Fitting a nanobody to a chromo domain

How does a binder grip a surface where oily side chains lie among charged ones? It has to cover the nonpolar groups while leaving the charges either in water or with suitable partners. That is the problem at this site on a chromo domain-containing protein from Aphanomyces astaci.

The target sequence is: MLKVKSIAGHKLVPDVKDFMLEVLWEGFEDIESSWEPLQKLMHECPAVVKNYVEGAKTASEGDALRKAMKRARAKN

The starting nanobody is: QVQLVETGGGLVQPGGSLRLSCTASGFTVRSHFMYWVRQAPGKGLEWLSEIFPGSDYKSYADSVKGRFTISRDNAKNTLYLQMNSLQPDDTAVYFCAKLLVGAGPEDLGRAYWGQGTQVTVSS

The predicted pose of the binder on its target:
Amino acid sequence: MLKVKSIAGHKLVPDVKDFMLEVLWEGFEDIESSWEPLQKLMHECPAVVKNYVEGAKTASEGDALRKAMKRARAKN
Amino acid sequence: QVQLVETGGGLVQPGGSLRLSCTASGFTVRSHFMYWVRQAPGKGLEWLSEIFPGSDYKSYADSVKGRFTISRDNAKNTLYLQMNSLQPDDTAVYFCAKLLVGAGPEDLGRAYWGQGTQVTVSS
Repeated sequence: MLKVKSIAGHKLVPDVKDFMLEVLWEGFEDIESSWEPLQKLMHECPAVVKNYVEGAKTASEGDALRKAMKRARAKN
Repeated sequence: QVQLVETGGGLVQPGGSLRLSCTASGFTVRSHFMYWVRQAPGKGLEWLSEIFPGSDYKSYADSVKGRFTISRDNAKNTLYLQMNSLQPDDTAVYFCAKLLVGAGPEDLGRAYWGQGTQVTVSS
């Protein structure tokens, strides 16, 4: 997996109660970003996901993000 | 150098069908949320449909659900909108869109847009 620089956003996938995270890749321009499943990122780079979710706790979906992160962590 | 080019618009009779295409360059369509929106004469923008990155999950506005279908061809880096059962109220300029990095969900004010393609439904 390429190295994650940072996470720029999130979006809920309604029917599966999981999130897609907008990923900026180390060594690439922002336009080469991609959206990745939160569960995949929790497996491969949990610290970056945790940092983003803690920063988003006051966002409209902050509680749902924390729950999704906890679910993904339990499956590891 | 993000570019979106919509094609496939035209004049069609009520009840007819059209398929719109949106060819993208400068990014990979499969990796991003992609949108169709329209603007009817004298009206604001109307969100129509969304396709999720990496999956077949799609969503539609109630006004077009059951009549329009969003899809993509990853090999051609192209987004499609199949429009069936067209009515005069579907007359509009149709755009495809990709959100800027860091834009909020469905924040179409922070998006790349094509020039649009005109669809006119009249007898």

All structures and outcomes here are computed predictions, with no experiments behind them. Residues are numbered sequentially along each chain, without an antibody scheme. Target residues are always marked as such, and all others belong to the binder, whose binding loops are CDR1, CDR2 and CDR3. Each trial is compared with the running best, initially the starting nanobody.

Are H32F and P105Q expected to increase affinity for the target? No; a decrease is expected, and neither is kept. H32 in CDR1 hydrogen-bonds to the backbone of target S33, while P105 in CDR3 only grazes target H10 and K11. The variant has no reliable bound structure. Phenylalanine cannot supply histidine's hydrogen bond, which is a plausible cause, although the two changes are not separated.

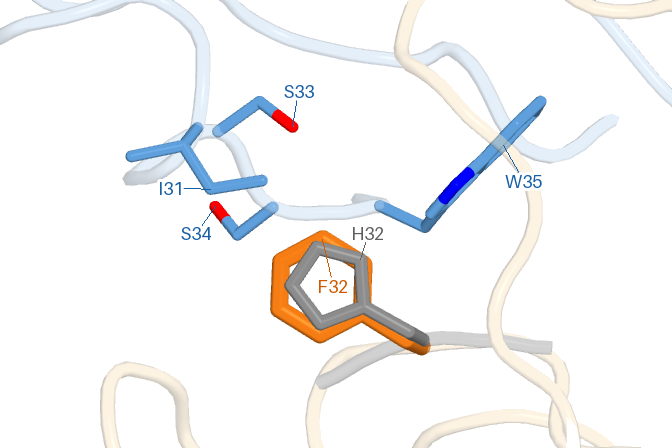
H32F beside target I31, S33, S34 and W35, with the old side chain in gray, the new one in orange and target residues in blue. Throughout, dashed lines are the polar contacts of just the one model drawn; the text counts only contacts that most of the models share.

Does G26V cost us anything in binding? No, it is predicted to gain binding, and it joins the running best. Glycine at this CDR1 position hardly reaches target I31, whereas valine rests against it. Covering that oily side chain with a small hydrocarbon branch probably explains the gain. Elsewhere, V101 picks up target L24 and Y57 loses touch with target D15.

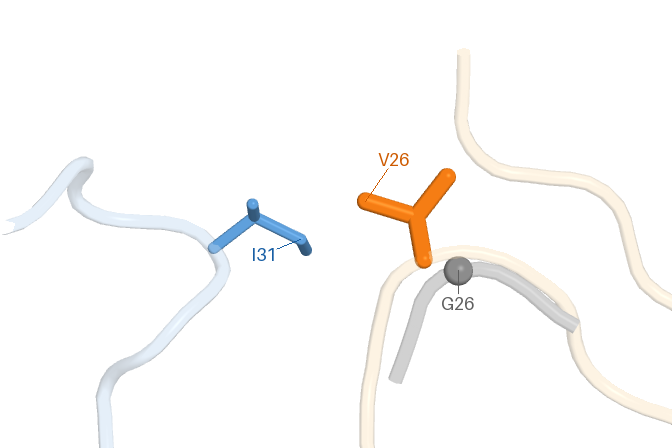
G26V beside target I31.

Is it true that Y57N and E106R would leave binding unaffected? No, predicted binding drops, and both are discarded. Y57 in CDR2 lies against target P14, and E106 in CDR3 just brushes target K11. The variant cannot be placed with confidence. Asparagine lacks a ring to lay against proline, and arginine brings positive charge near a lysine, so either could be responsible.

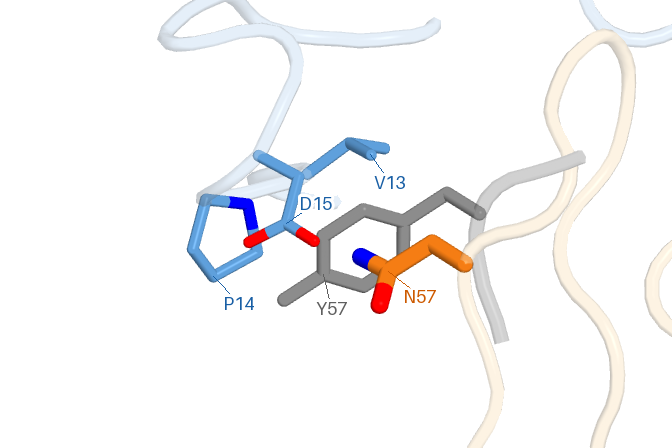
Y57N with target V13, P14 and D15.

Are E50W and Y112T expected to raise affinity? No; a large decrease is expected, so the running best stands. E50 in CDR2 forms a salt bridge with target K11, and Y112 in CDR3 leans on target I31. No dependable complex emerges for the variant. Replacing a charge with a bulky ring and shrinking the cover over the isoleucine may both contribute.

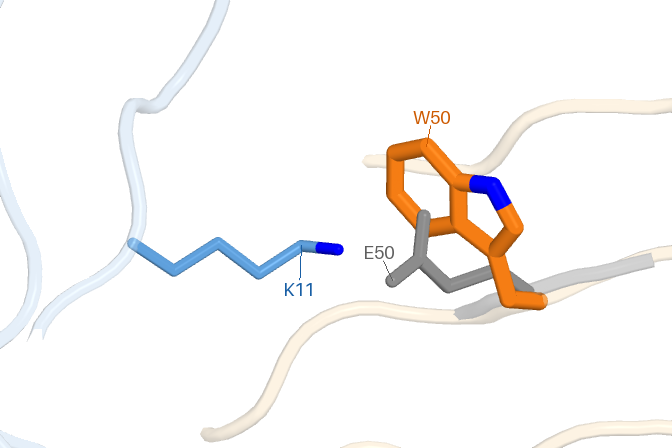
E50W near target K11, with the variant laid onto the earlier design's pose.

Do H32N and F52Y cost any binding? No, the pair brings a large predicted gain and is carried forward. N32 preserves the hydrogen bond to the backbone of target S33 with a smaller side chain. Y52 in CDR2 keeps phenylalanine's contacts with target V13 and P14 and extends to target K11. A ring with a polar tip may suit this border between nonpolar and charged surface.

The surroundings adjust too. S55 gains a hydrogen bond to target D15, K98 gains one to the backbone of target I31, and Q3 replaces V2 against that isoleucine. The credit cannot be divided between the two changes.

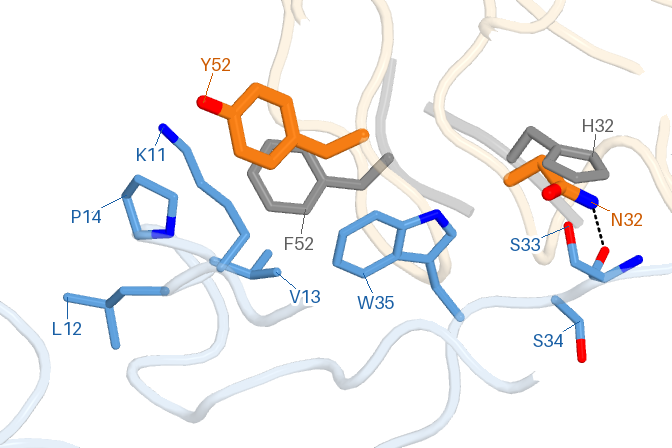
F52Y and H32N with target K11, L12, V13, P14, S33, S34 and W35.

Would Y57R and V101P leave binding unaffected? No, modelled binding falls sharply, and neither stays. R57 retains target P14 and forms a salt bridge with target D15. In CDR3, V101 touches target E22, L24 and D30, whereas proline keeps only the aspartate and adds target I31. Q3 and V26 lose target I31, and Y52 loses target K11. These losses may outweigh the new charge pair.

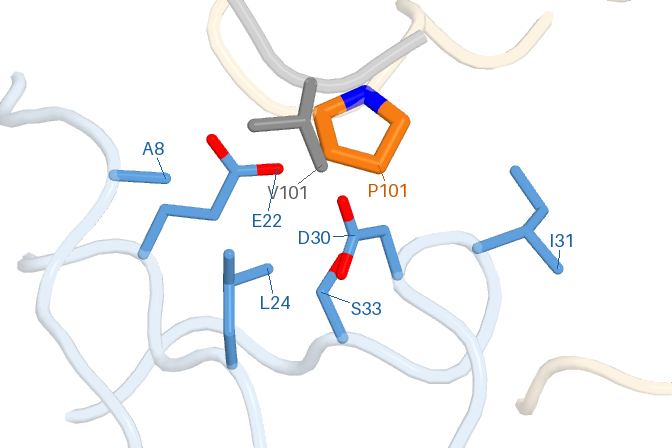
V101P among target A8, E22, L24, D30, I31 and S33.

Should we expect higher affinity from V26Y and K98Q? No; a steep decrease is expected, and the pair is dropped. V26 sits against target I31, while K98 in CDR3 hydrogen-bonds to the backbone of target I31 and S33 and to that serine's side chain. The variant's placement is uncertain. Tyrosine may crowd the valine's space, and neutral, shorter glutamine may be unable to reproduce lysine's bonds.

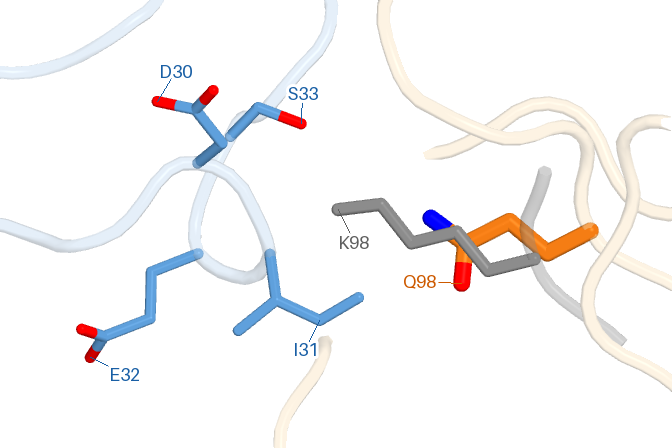
K98Q with target D30, I31, E32 and S33.

Does Y112R cost us binding? Yes, a loss is predicted, so tyrosine stays. Y112 both covers target I31 and hydrogen-bonds to its backbone, while arginine keeps the contact without the bond. Further away, S55 loses target D15 and Y57 loses target P14. Although this stretch of the target is acidic, a flexible positive side chain seems a poor substitute for a firm ring bearing a hydroxyl.

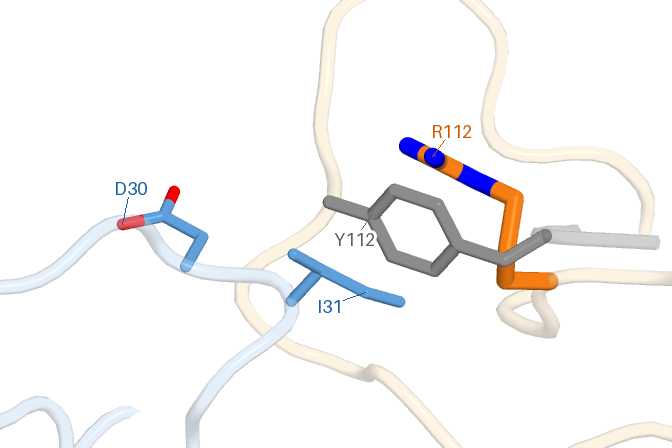
Y112R beside target D30 and I31.

Is it true that D56Y and K98N would make no difference? No, computed binding drops greatly, and neither is adopted. D56 in CDR2 has only a glancing contact with target D15, while K98 supplies the hydrogen bonds to target I31 and S33. There is no trustworthy structure of the new complex. Lysine has again given way to a shorter neutral amide, suggesting that its reach and charge matter, though each time another change comes with it.

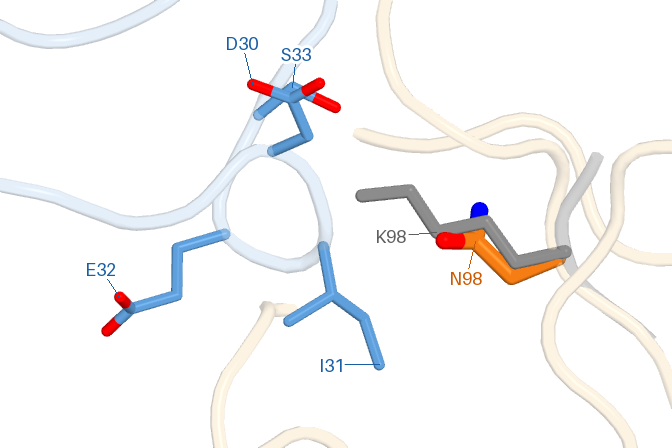
K98N near target D30, I31, E32 and S33, with the variant laid onto the earlier design's pose.

Are N32V and L100H expected to increase affinity? Yes, an increase is expected, and both enter the running best. V32 gives up the backbone bond to target S33 and only skims the surface. In CDR3, L100 has no lasting contact, but histidine hydrogen-bonds to target D30. Y112 and the backbone of V101 also gain bonds to that aspartate, as V101 leaves target E22 and L24.

A carboxylate can accept hydrogen bonds from several directions, so this network plausibly outweighs what is lost, though neither change is tested alone. The hydrogen bond at position 32 is evidently dispensable in this setting.

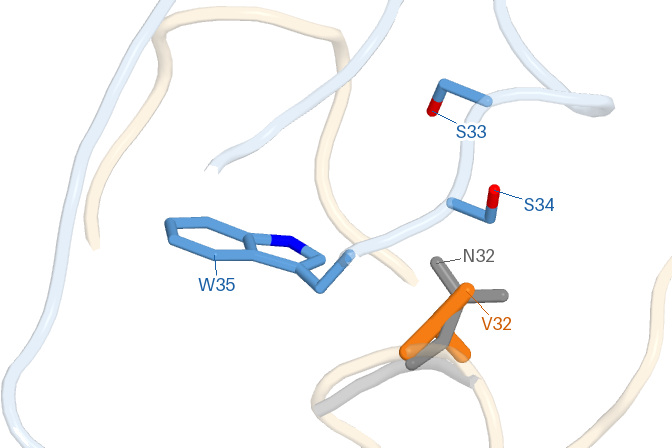
N32V with target S33, S34 and W35.

Is there a binding cost to Y52F and H100Y? Yes, binding is predicted to weaken, and both are set aside. F52 still meets target V13 and P14 but no longer target K11. Y100 lacks histidine's bond to target D30 and merely grazes target E22. The missing hydroxyl at 52 and the longer ring system at 100 could each account for the decline.

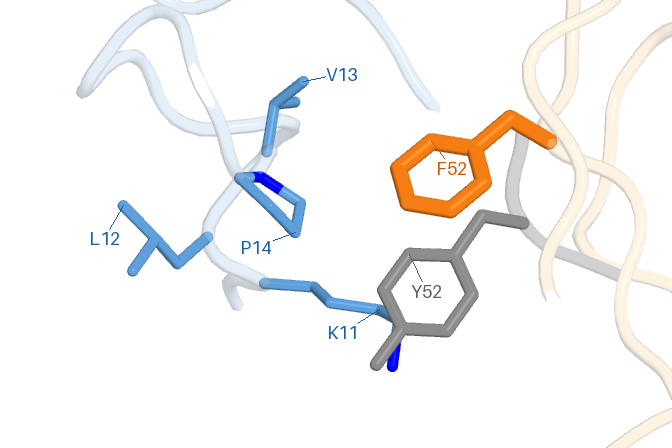
Y52F with target K11, L12, V13 and P14.

Would Y57K leave binding as it is? No, predicted binding drops steeply, and Y57 remains. Tyrosine rests on target P14, whereas lysine lies against target V13. Y52 also loses target K11, and S55 its bond to target D15. A flat aromatic face pairs well with a proline ring, and that pairing may help position the rest of CDR2.

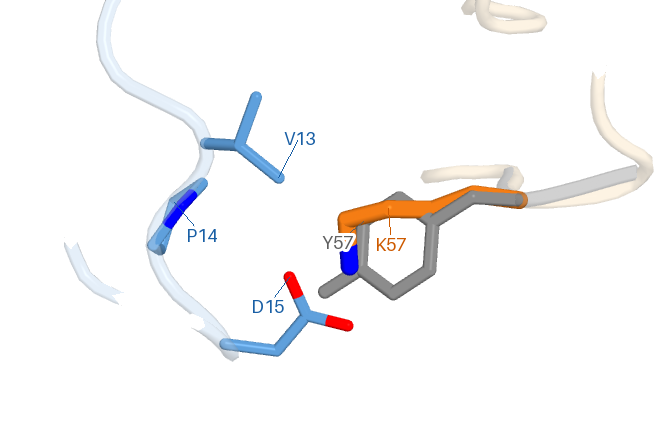
Y57K near target V13, P14 and D15, with the old binder laid onto the new pose.

Are Y57R and Y112L expected to improve affinity? No; a large decrease is expected, and the running best is unchanged. R57 exchanges target P14 for target V13 and a salt bridge with target D15. L112 makes no stable contact, where tyrosine touches target D30 and I31 and hydrogen-bonds to the aspartate. Removing both rings probably loosens two separate parts of the interface.

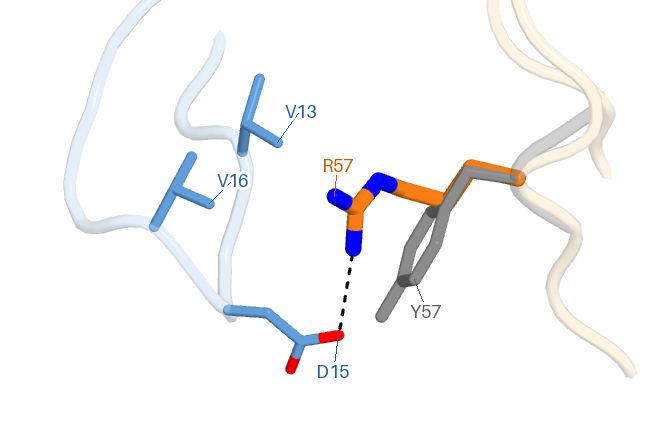
Y57R near target V13, D15 and V16, with the old binder laid onto the new pose.

Do P53S and Y57L cost us anything? Yes, a heavy loss of binding is predicted, and neither is kept. P53 in CDR2 nestles against target M20 and W35, a nonpolar patch that serine fails to engage. L57 leaves target P14 for target V13, D15 and V16. Y52 abandons its usual partners for target M20 and W35, suggesting that the loop sits differently once both changes are made.

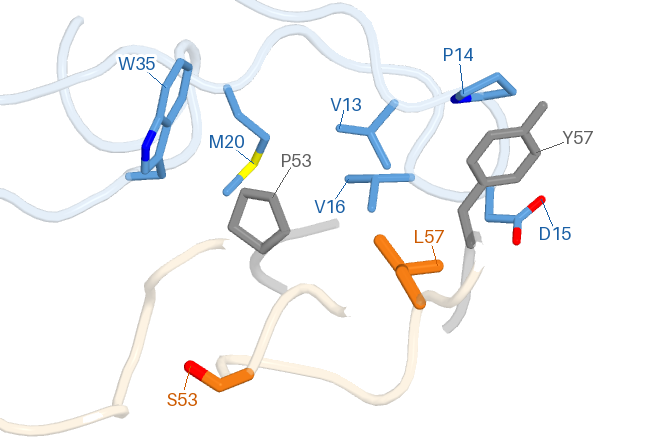
Y57L and P53S with target V13, P14, D15, V16, M20 and W35.

Is it true that S31G would leave binding unaffected? No, modelled binding drops, so serine stays. Either residue at this CDR1 position makes the same backbone-to-backbone hydrogen bond with target W35, so the local contact does not explain the result. However, H100 and V101 lose their bonds to target D30. Glycine's flexibility may alter how the binder is seated.

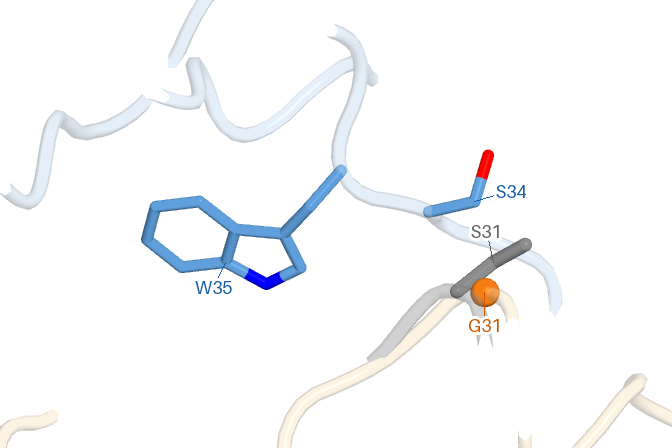
S31G beside target S34 and W35.

Is F27W expected to increase affinity? No; a large decrease is expected, and F27 is retained. Both rings contact target I31 from CDR1, and tryptophan even adds a hydrogen bond to its backbone. Yet K98 no longer rests against that isoleucine, and H100 and V101 lose their bonds to target D30. The larger ring seems to gain its own bond at the expense of CDR3.

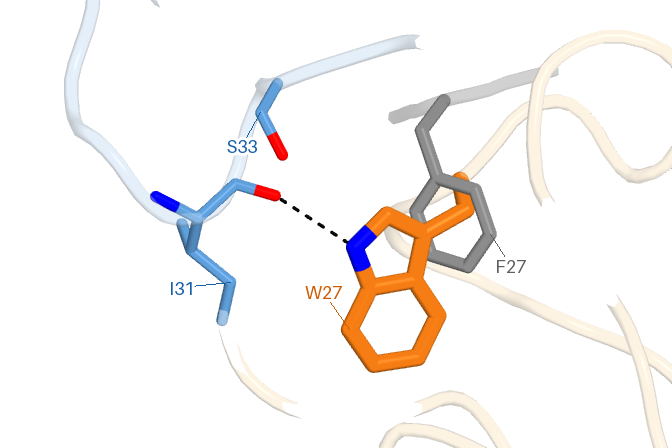
F27W with target I31 and S33.

Does S31G together with V101P cost binding? Yes, a loss is predicted, and the pair is discarded. G31 keeps the backbone bond to target W35. P101 touches target L24 and D30 but, lacking a backbone NH, cannot donate valine's hydrogen bond to the aspartate. Y52 also loses target K11, V13 and P14. Since S31G alone is already unfavorable, proline's share is unclear.

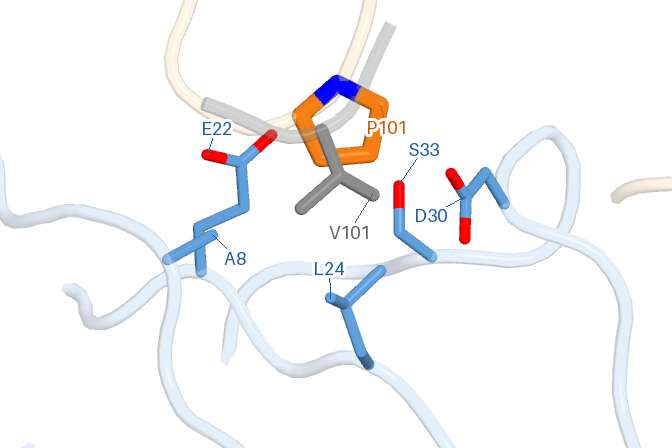
V101P among target A8, E22, L24, D30 and S33.

Would Y57R by itself leave binding unaffected? No, predicted binding drops, and tyrosine is kept. Arginine holds on to target P14, adds target V13 and forms a salt bridge with target D15. As with lysine, though, Y52 loses target K11 and S55 loses target D15. The retained proline contact and the salt bridge may explain why arginine does less harm than lysine, while still falling short of the ring.

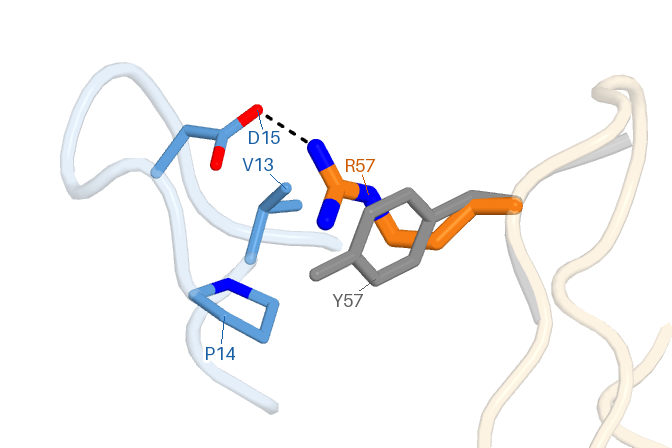
Y57R near target V13, P14 and D15, with the old binder laid onto the new pose.

Are V26I and Y112T expected to raise affinity? No; a large decrease is expected, and neither is carried forward. Although bigger than valine, I26 only brushes target I31 and E32. T112 still reaches target I31 but loses tyrosine's contact and hydrogen bond with target D30, and H100 loses its bond there too. A weakened network around the aspartate is a likely contributor, though the two changes are not separated.

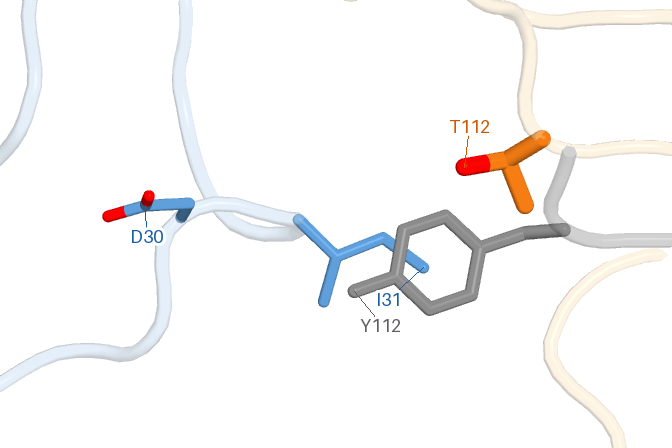
Y112T beside target D30 and I31.

Which design comes out best overall? It carries G26V, H32V (by way of asparagine), F52Y and L100H. It is predicted to bind far better than the starting nanobody, and its interface is modelled with confidence.

Its sequence is: QVQLVETGGGLVQPGGSLRLSCTASVFTVRSVFMYWVRQAPGKGLEWLSEIYPGSDYKSYADSVKGRFTISRDNAKNTLYLQMNSLQPDDTAVYFCAKLHVGAGPEDLGRAYWGQGTQVTVSS

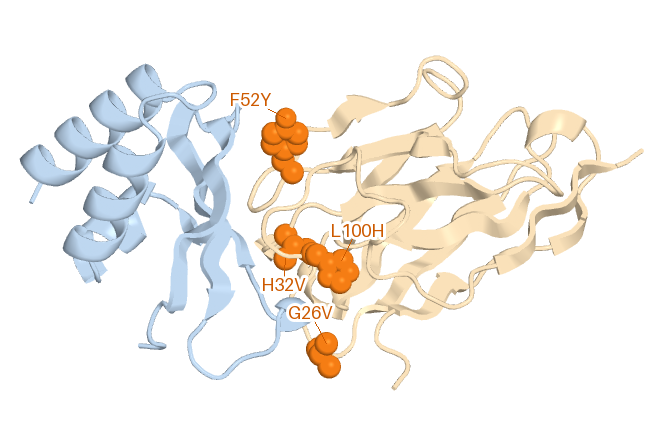
The whole final complex, with the target in pale blue, the binder in pale orange and the side chains that differ from the start as orange spheres.

What does this target want from a binder? The predictions favor a close-fitting enclosure for target I31, built from Q3, a small branched V26, an aromatic F27, K98 and Y112. Beside it they favor hydrogen-bond donors: the long, charged K98 for target S33 and the nearby backbone, and H100, Y112 and the backbone of V101 for target D30. Backbone bonds from S31 to target W35 and from G102 to target E22 add support, while F33 lies against target K11 and W35. In CDR2, the favored arrangement has tyrosines at 52 and 57 around target P14, nonpolar P53 against target M20 and W35, and a small polar S55 bonded to target D15.

The predictions argue most directly against positive side chains at 57, arginine at 112, tryptophan at 27 and glycine at 31. Shorter amides at 98, serine at 53 and proline at 101 also look unfavorable, though they appear only in paired changes. Above all, they discourage adding a salt bridge or hydrogen bond at the price of the contacts its neighbors already make.